The surface this binder covers on a ketosteroid isomerase from Actinomycetes is made of two helical stretches and the loops that follow them. It offers methionine and leucine side chains, a pair of aspartates, and several glycines and alanines that leave the backbone exposed. Every structure and outcome here is a model's prediction, and none has been checked by experiment.

The target sequence: MTTPLQTLSSYNDALAAGDMDAFVALLAPEIVWHQPGSHPLSGDHTGPGAVLDLLGGFMTASAGTFQVRPTDAPRVNGDLVALPVEFSGAREGRADLAMAGTDLFRISGGLIREVWLFSADQDVENAFWA

The starting binder, 75 residues with two helices facing the target: SFFGNLTPEQRELLEELRKLKRFYFAMKQQHFNQLEENKEKGLDTPEEREKIYKKMRNMLKYFVREAEKILEALQ

Structure prediction before any mutation:
Amino acid sequence: MTTPLQTLSSYNDALAAGDMDAFVALLAPEIVWHQPGSHPLSGDHTGPGAVLDLLGGFMTASAGTFQVRPTDAPRVNGDLVALPVEFSGAREGRADLAMAGTDLFRISGGLIREVWLFSADQDVENAFWA
Amino acid sequence: SFFGNLTPEQRELLEELRKLKRFYFAMKQQHFNQLEENKEKGLDTPEEREKIYKKMRNMLKYFVREAEKILEALQ
């Protein structure tokens, strides 16, 4: 009986360890990951494969500099967990990205089923990933 | 065999391989950057190096296994 917070902790641990099998195992088959804005990686990414492609897209575009780190404790409401984050990266010819945001996770049955990113400055984020 | 011609399924598998390769090399670059950053900050200890090496090894194992699945599907 895994709680939403335990699932999120396992998710963060898997990413920190580079354990892609553990990471993917925490994603529901029907997961939808909602990236905000109007840049090439914006929109809804459905299924664990698409979520991996999204992560890969950010990593490739940033030449490996893309990072997301929690900035405060997660906040829970039932199946929903709001995690304050900072995401950052560098791209040649652009100002470095360092932006506050919130990842809202919907977690049930030990699986991440839906995620929304809320970004502090959508225009800056759009321009950085364009 | 299809000399110079790929089926739609084969084309998708090769695109998956290209994405996997790009992801692996991006992650490798991130780990290399971490090693260099630790040296610059005076945080380059054997313990910290080993943590990063383990991440690199995990990513390589993942890459090899996923590439093998794609190659099996290509026959």

Each candidate makes one or two swaps in the template, the best design up to that point, and is compared with it. Swaps are always in the binder.

What does F23M/Y62V do? In the first helix, F23 packs against target M20, L55 and G56, while Y62 in the second also rests on target M20. The pair is predicted to be severely damaging, and the model cannot place the binder with confidence. Losing two rings from one greasy patch may leave it underfilled, though neither swap is tested alone here.

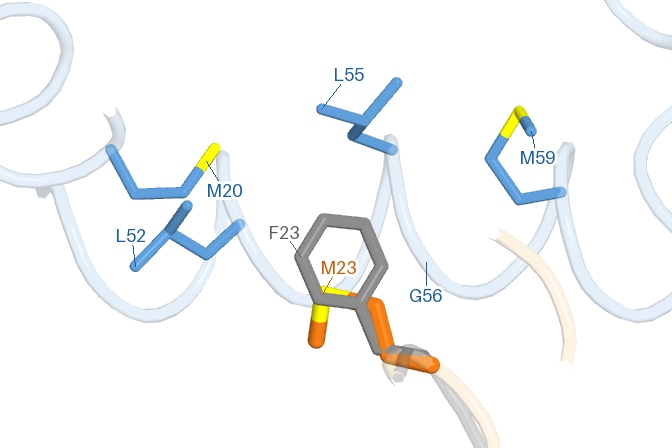
F23M near target M20, L55 and G56, with the old side chain gray, the new one orange and target residues blue. Dashes in these pictures mark polar contacts in a single prediction; the text follows the consensus of the predictions, so the two can differ.

How about G4D, at a loop glycine with no lasting contact with the target? It is predicted to be harmless, and the template stays as it is. The aspartate makes no steady contact either, which probably explains the indifference.

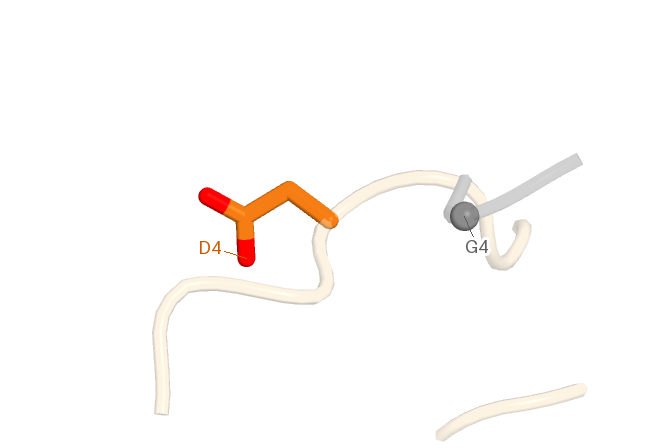
G4D, with no target residue near enough to draw.

What comes of Q30N/K55R? Binder Q30 packs on target M59 and G64 and hydrogen-bonds to the backbone of G64 and F66. In the second helix, K55 bonds to the backbone of target A16. Predicted affinity rises, and this becomes the template. The shorter N30 keeps all of the glutamine's contacts, while R55 keeps its bond and adds packing on target A16, A17 and G18. Arginine's broad, flat tip may suit that exposed backbone, but the swaps share the credit.

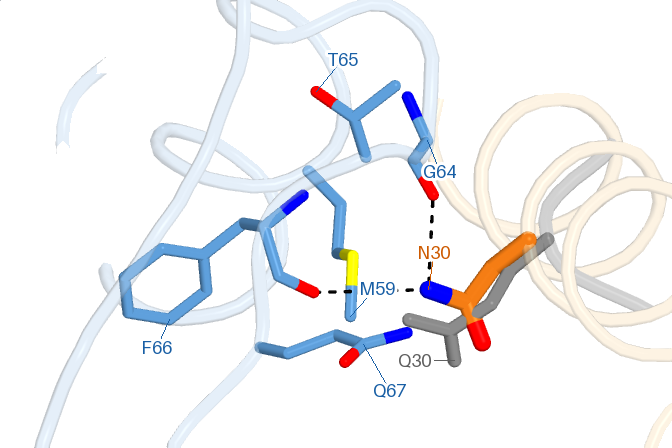
Q30N beside target M59, G64 and F66.

Does E37L matter, given that this first-helix glutamate only grazes target Q67? It is expected to hurt, and is dropped. The leucine finds no steady partner. An exposed edge may prefer a polar residue, although so faint a contact explains little.

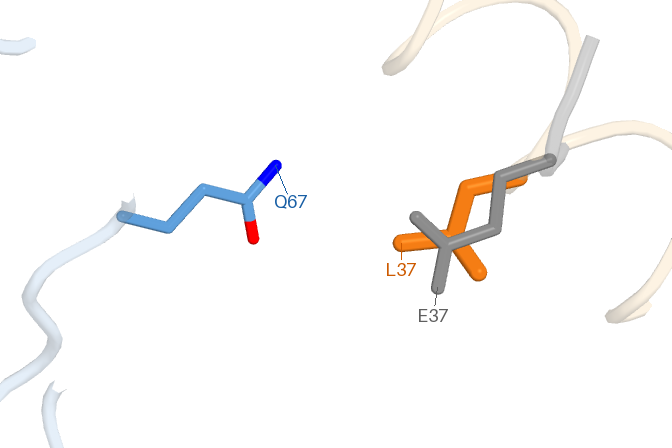
E37L and target Q67.

What if Y62M replaces the ring lying on target M20? Predicted affinity falls sharply, and no reliable pose emerges. Methionine is hydrophobic too, so the position seems to need the breadth and rigidity of a ring, which would also fit the earlier result with valine.

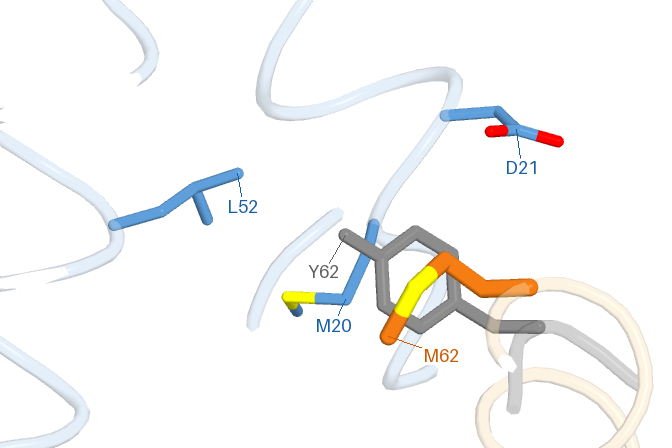
Y62M among target M20, D21 and L52.

How does R65E fare, reversing a second-helix charge that forms a salt bridge with target D21? It is predicted to be tolerated, with no real change, and is not kept. E65 now puts a like charge near D21. The bridge apparently contributes little, perhaps because water screens these charges.

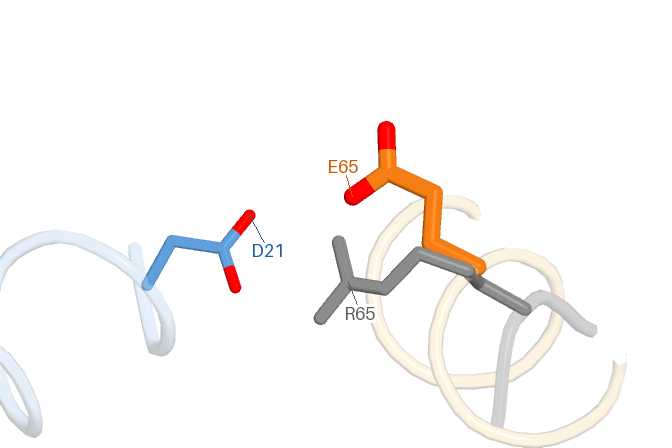
R65E facing target D21.

And Q29W/E37A? Both sit in the first helix, Q29 brushing target A63 and G64, and E37 brushing target Q67. This candidate is inferior by the score. W29 packs on A63 and G64 and bonds to the A63 backbone, while A37 has no steady contact. Binder F23 trades target G56 for L52, and binder M27 gains target L55. The added contacts don't explain the decline, but losing E37 again may contribute.

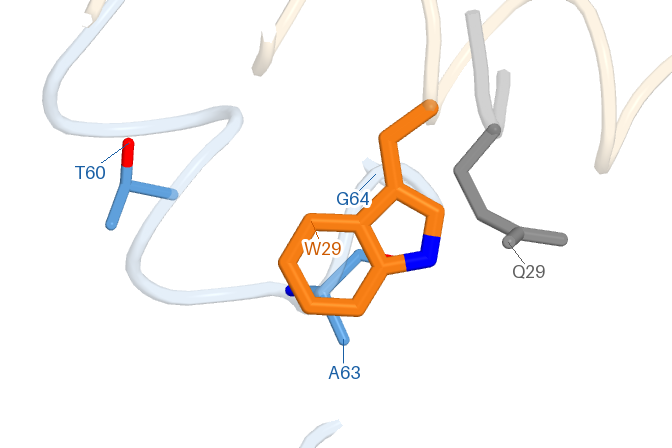
Q29W next to target T60, A63 and G64.

What happens with A26Q/M27E, at two first-helix neighbors that pack on target M59? The combination is predicted to be very harmful, leaving the binder without a convincing placement. Glutamine may crowd the alanine's spot, and glutamate brings a charge to a nonpolar contact. Either could be responsible.

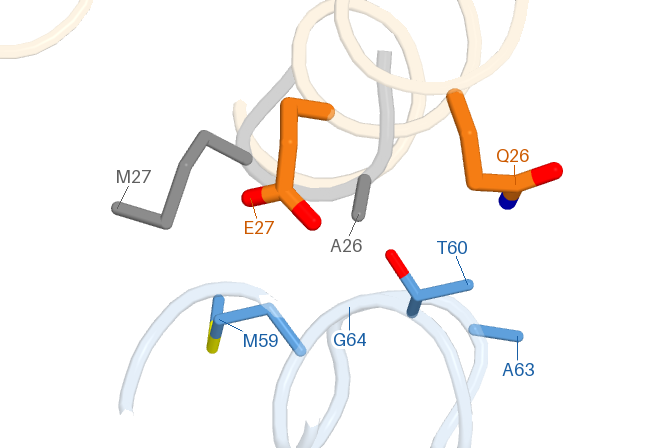
A26Q and M27E near target M59, T60, A63 and G64.

Where does N30Y lead? The asparagine rests on target M59 and G64 and bonds to the backbone of G64 and F66. The swap is expected to hurt badly, and the pose becomes uncertain. Glutamine and asparagine both offer an amide that can donate and accept hydrogen bonds, and a bulky tyrosine probably cannot reproduce that fit.

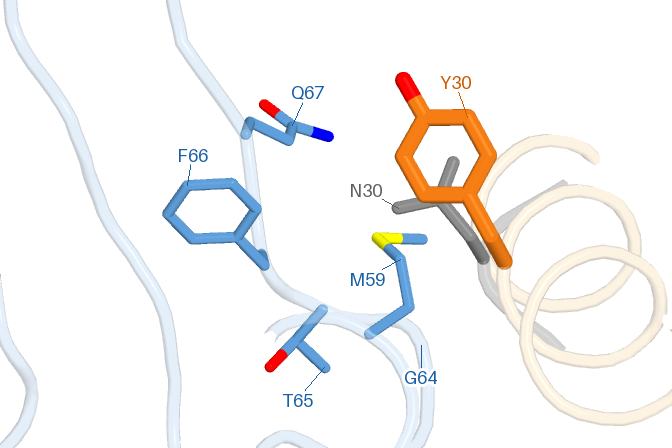
N30Y by target M59, G64 and F66.

What about F23D/A26V? In the template, F23 lies on target L55 and G56, and A26 on target M59. Predicted affinity drops steeply, with no dependable model of the complex. Burying aspartate against leucine is likely costly, and the branched valine may need more room than there is.

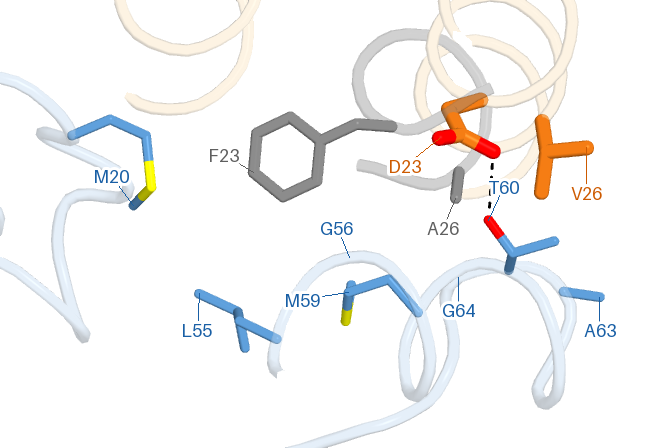
F23D and A26V, with target M20, L55, G56 and M59.

How does F23E/A26M play out at those same contacts with target L55, G56 and M59? It too is far inferior by the score and yields no trustworthy pose. Once more an acid at 23 comes with a larger residue at 26, so charge and crowding remain plausible but inseparable causes.

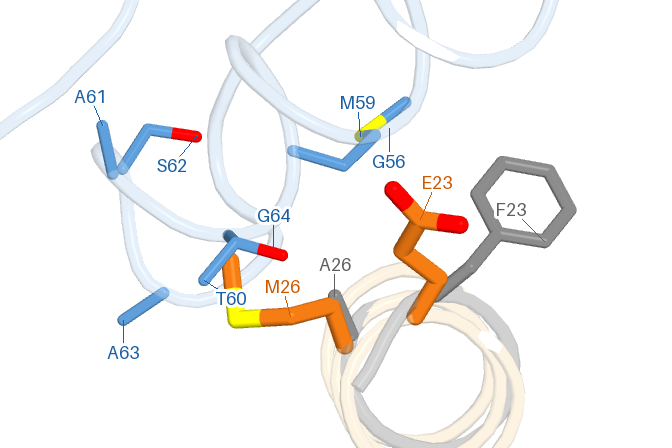
F23E and A26M near target G56, M59 and T60.

What is the effect of R65Y on the arginine paired with target D21? It is predicted to be highly damaging, and the model settles on no clear pose. Since glutamate was tolerated, the lost salt bridge is an unlikely cause. The site may prefer a flexible, water-friendly side chain to a ring.

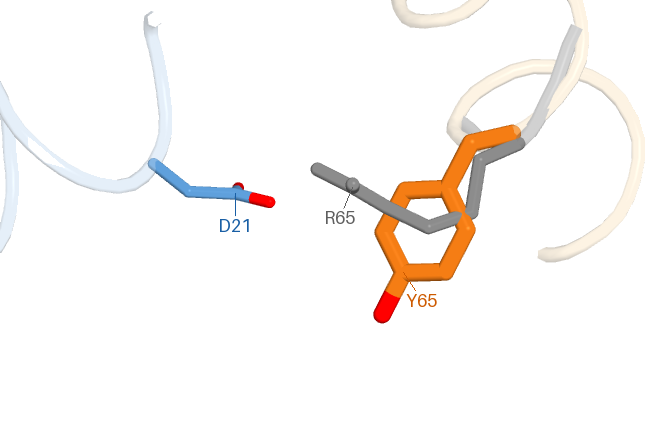
R65Y opposite target D21.

What does F23L/Y62W bring? F23 contacts target L55 and G56, and Y62 contacts target M20. The pair is predicted to be advantageous and becomes the template. L23 packs on target L52 and L55, while W62 keeps M20 and also reaches L52. A smaller hydrophobe and a larger ring may fill this patch better together, though neither can be credited alone.

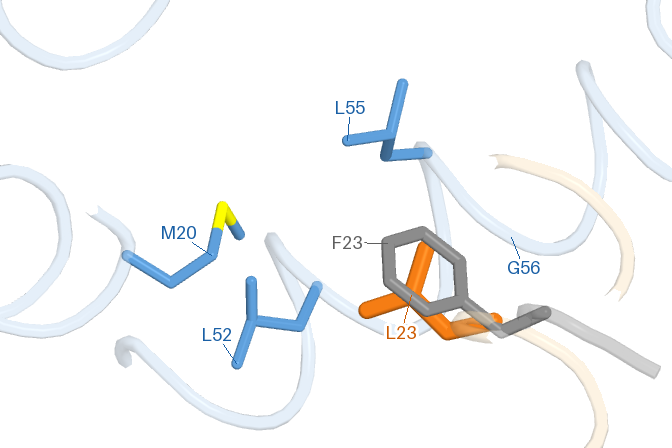
F23L amid target M20, L52, L55 and G56.

What follows from A26G, which removes the methyl group resting on target M59? It is predicted to be helpful and is carried forward. G26 only skims target M59 and G64, so new packing does not explain the gain. Glycine usually costs helix stability, but here it may let the helix settle closer, consistent with the poor showing of every pair that enlarged this residue.

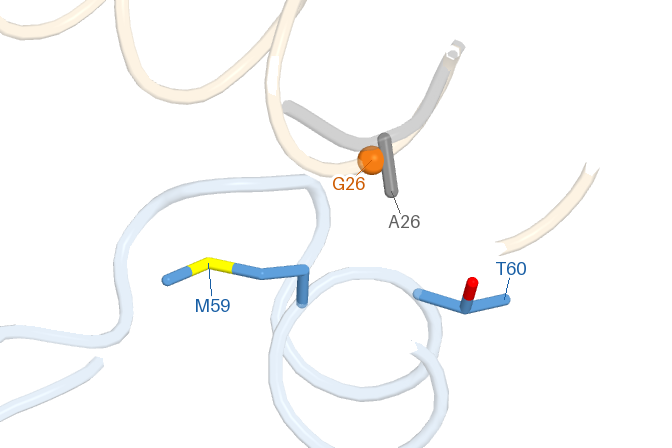
A26G beside target M59 and T60.

How do things change with R22P/Q29R? In the first helix, R22 forms a salt bridge and a backbone hydrogen bond with target D53 and packs on target G56 and T60. Q29 rests on target G64. Predicted affinity falls a long way. P22 loses D53 and hardly reaches G56 and T60, and binder W62 loses target L52, although R29 packs on target A63 and G64. Proline likely distorts the helix as well as removing an anchor, but its effect is not isolated.

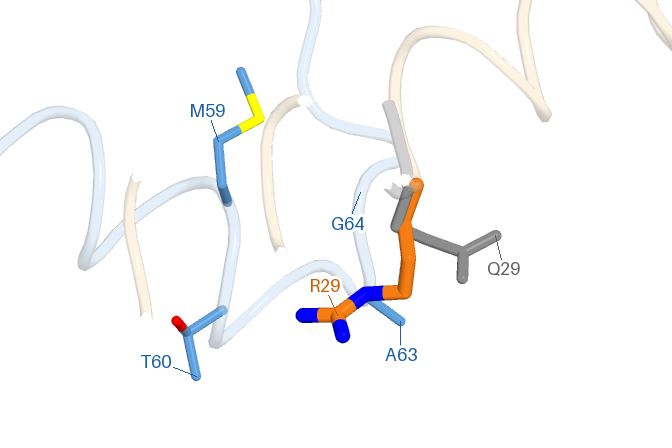
Q29R near target M59, A63 and G64.

What is the result of R22E/L23Q? R22 holds target D53, G56 and T60, and L23 lies on target L52, L55 and G56. The swaps are expected to hurt greatly, and no credible pose is found. Glutamate probably repels D53, while glutamine puts a polar group on the leucine patch.

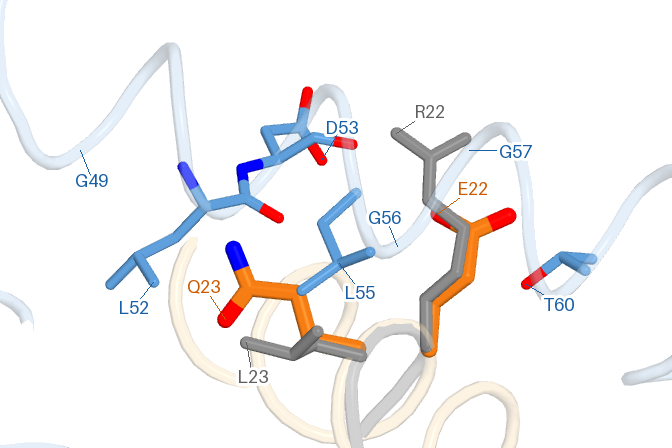
R22E and L23Q facing target L52, D53, L55 and G56.

The best design overall carries F23L/A26G/Q30N/K55R/Y62W. It is far superior to the start by the score, and its interface is predicted with confidence.

Its sequence: SFFGNLTPEQRELLEELRKLKRLYFGMKQNHFNQLEENKEKGLDTPEEREKIYKRMRNMLKWFVREAEKILEALQ

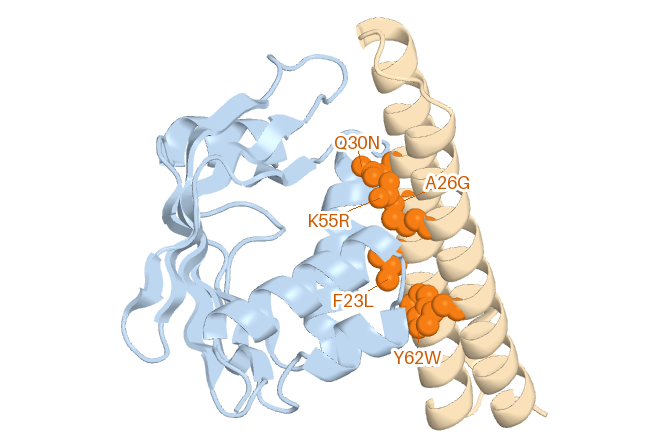
The final complex, target pale blue and binder pale orange, with side chains that differ from the start as orange spheres.

The predictions favor a binder that covers target M20, L52, L55 and M59 with hydrophobic side chains: leucine at 23, methionine at 27 and a broad aromatic at 62. Position 26 does best with glycine. Around that core, they favor an amide at 30 for the backbone of target G64 and F66, arginine at 55 along target A16 to G18, and arginine at 22 against target D53. Several of these preferences rest on paired swaps. Position 65 accepts either charge, and 37 is best left as glutamate.

They disfavor charged or polar residues at 23 and 27, bulk at 26, tyrosine at 30 or 65, losing the ring at 62, and proline or an acid at 22.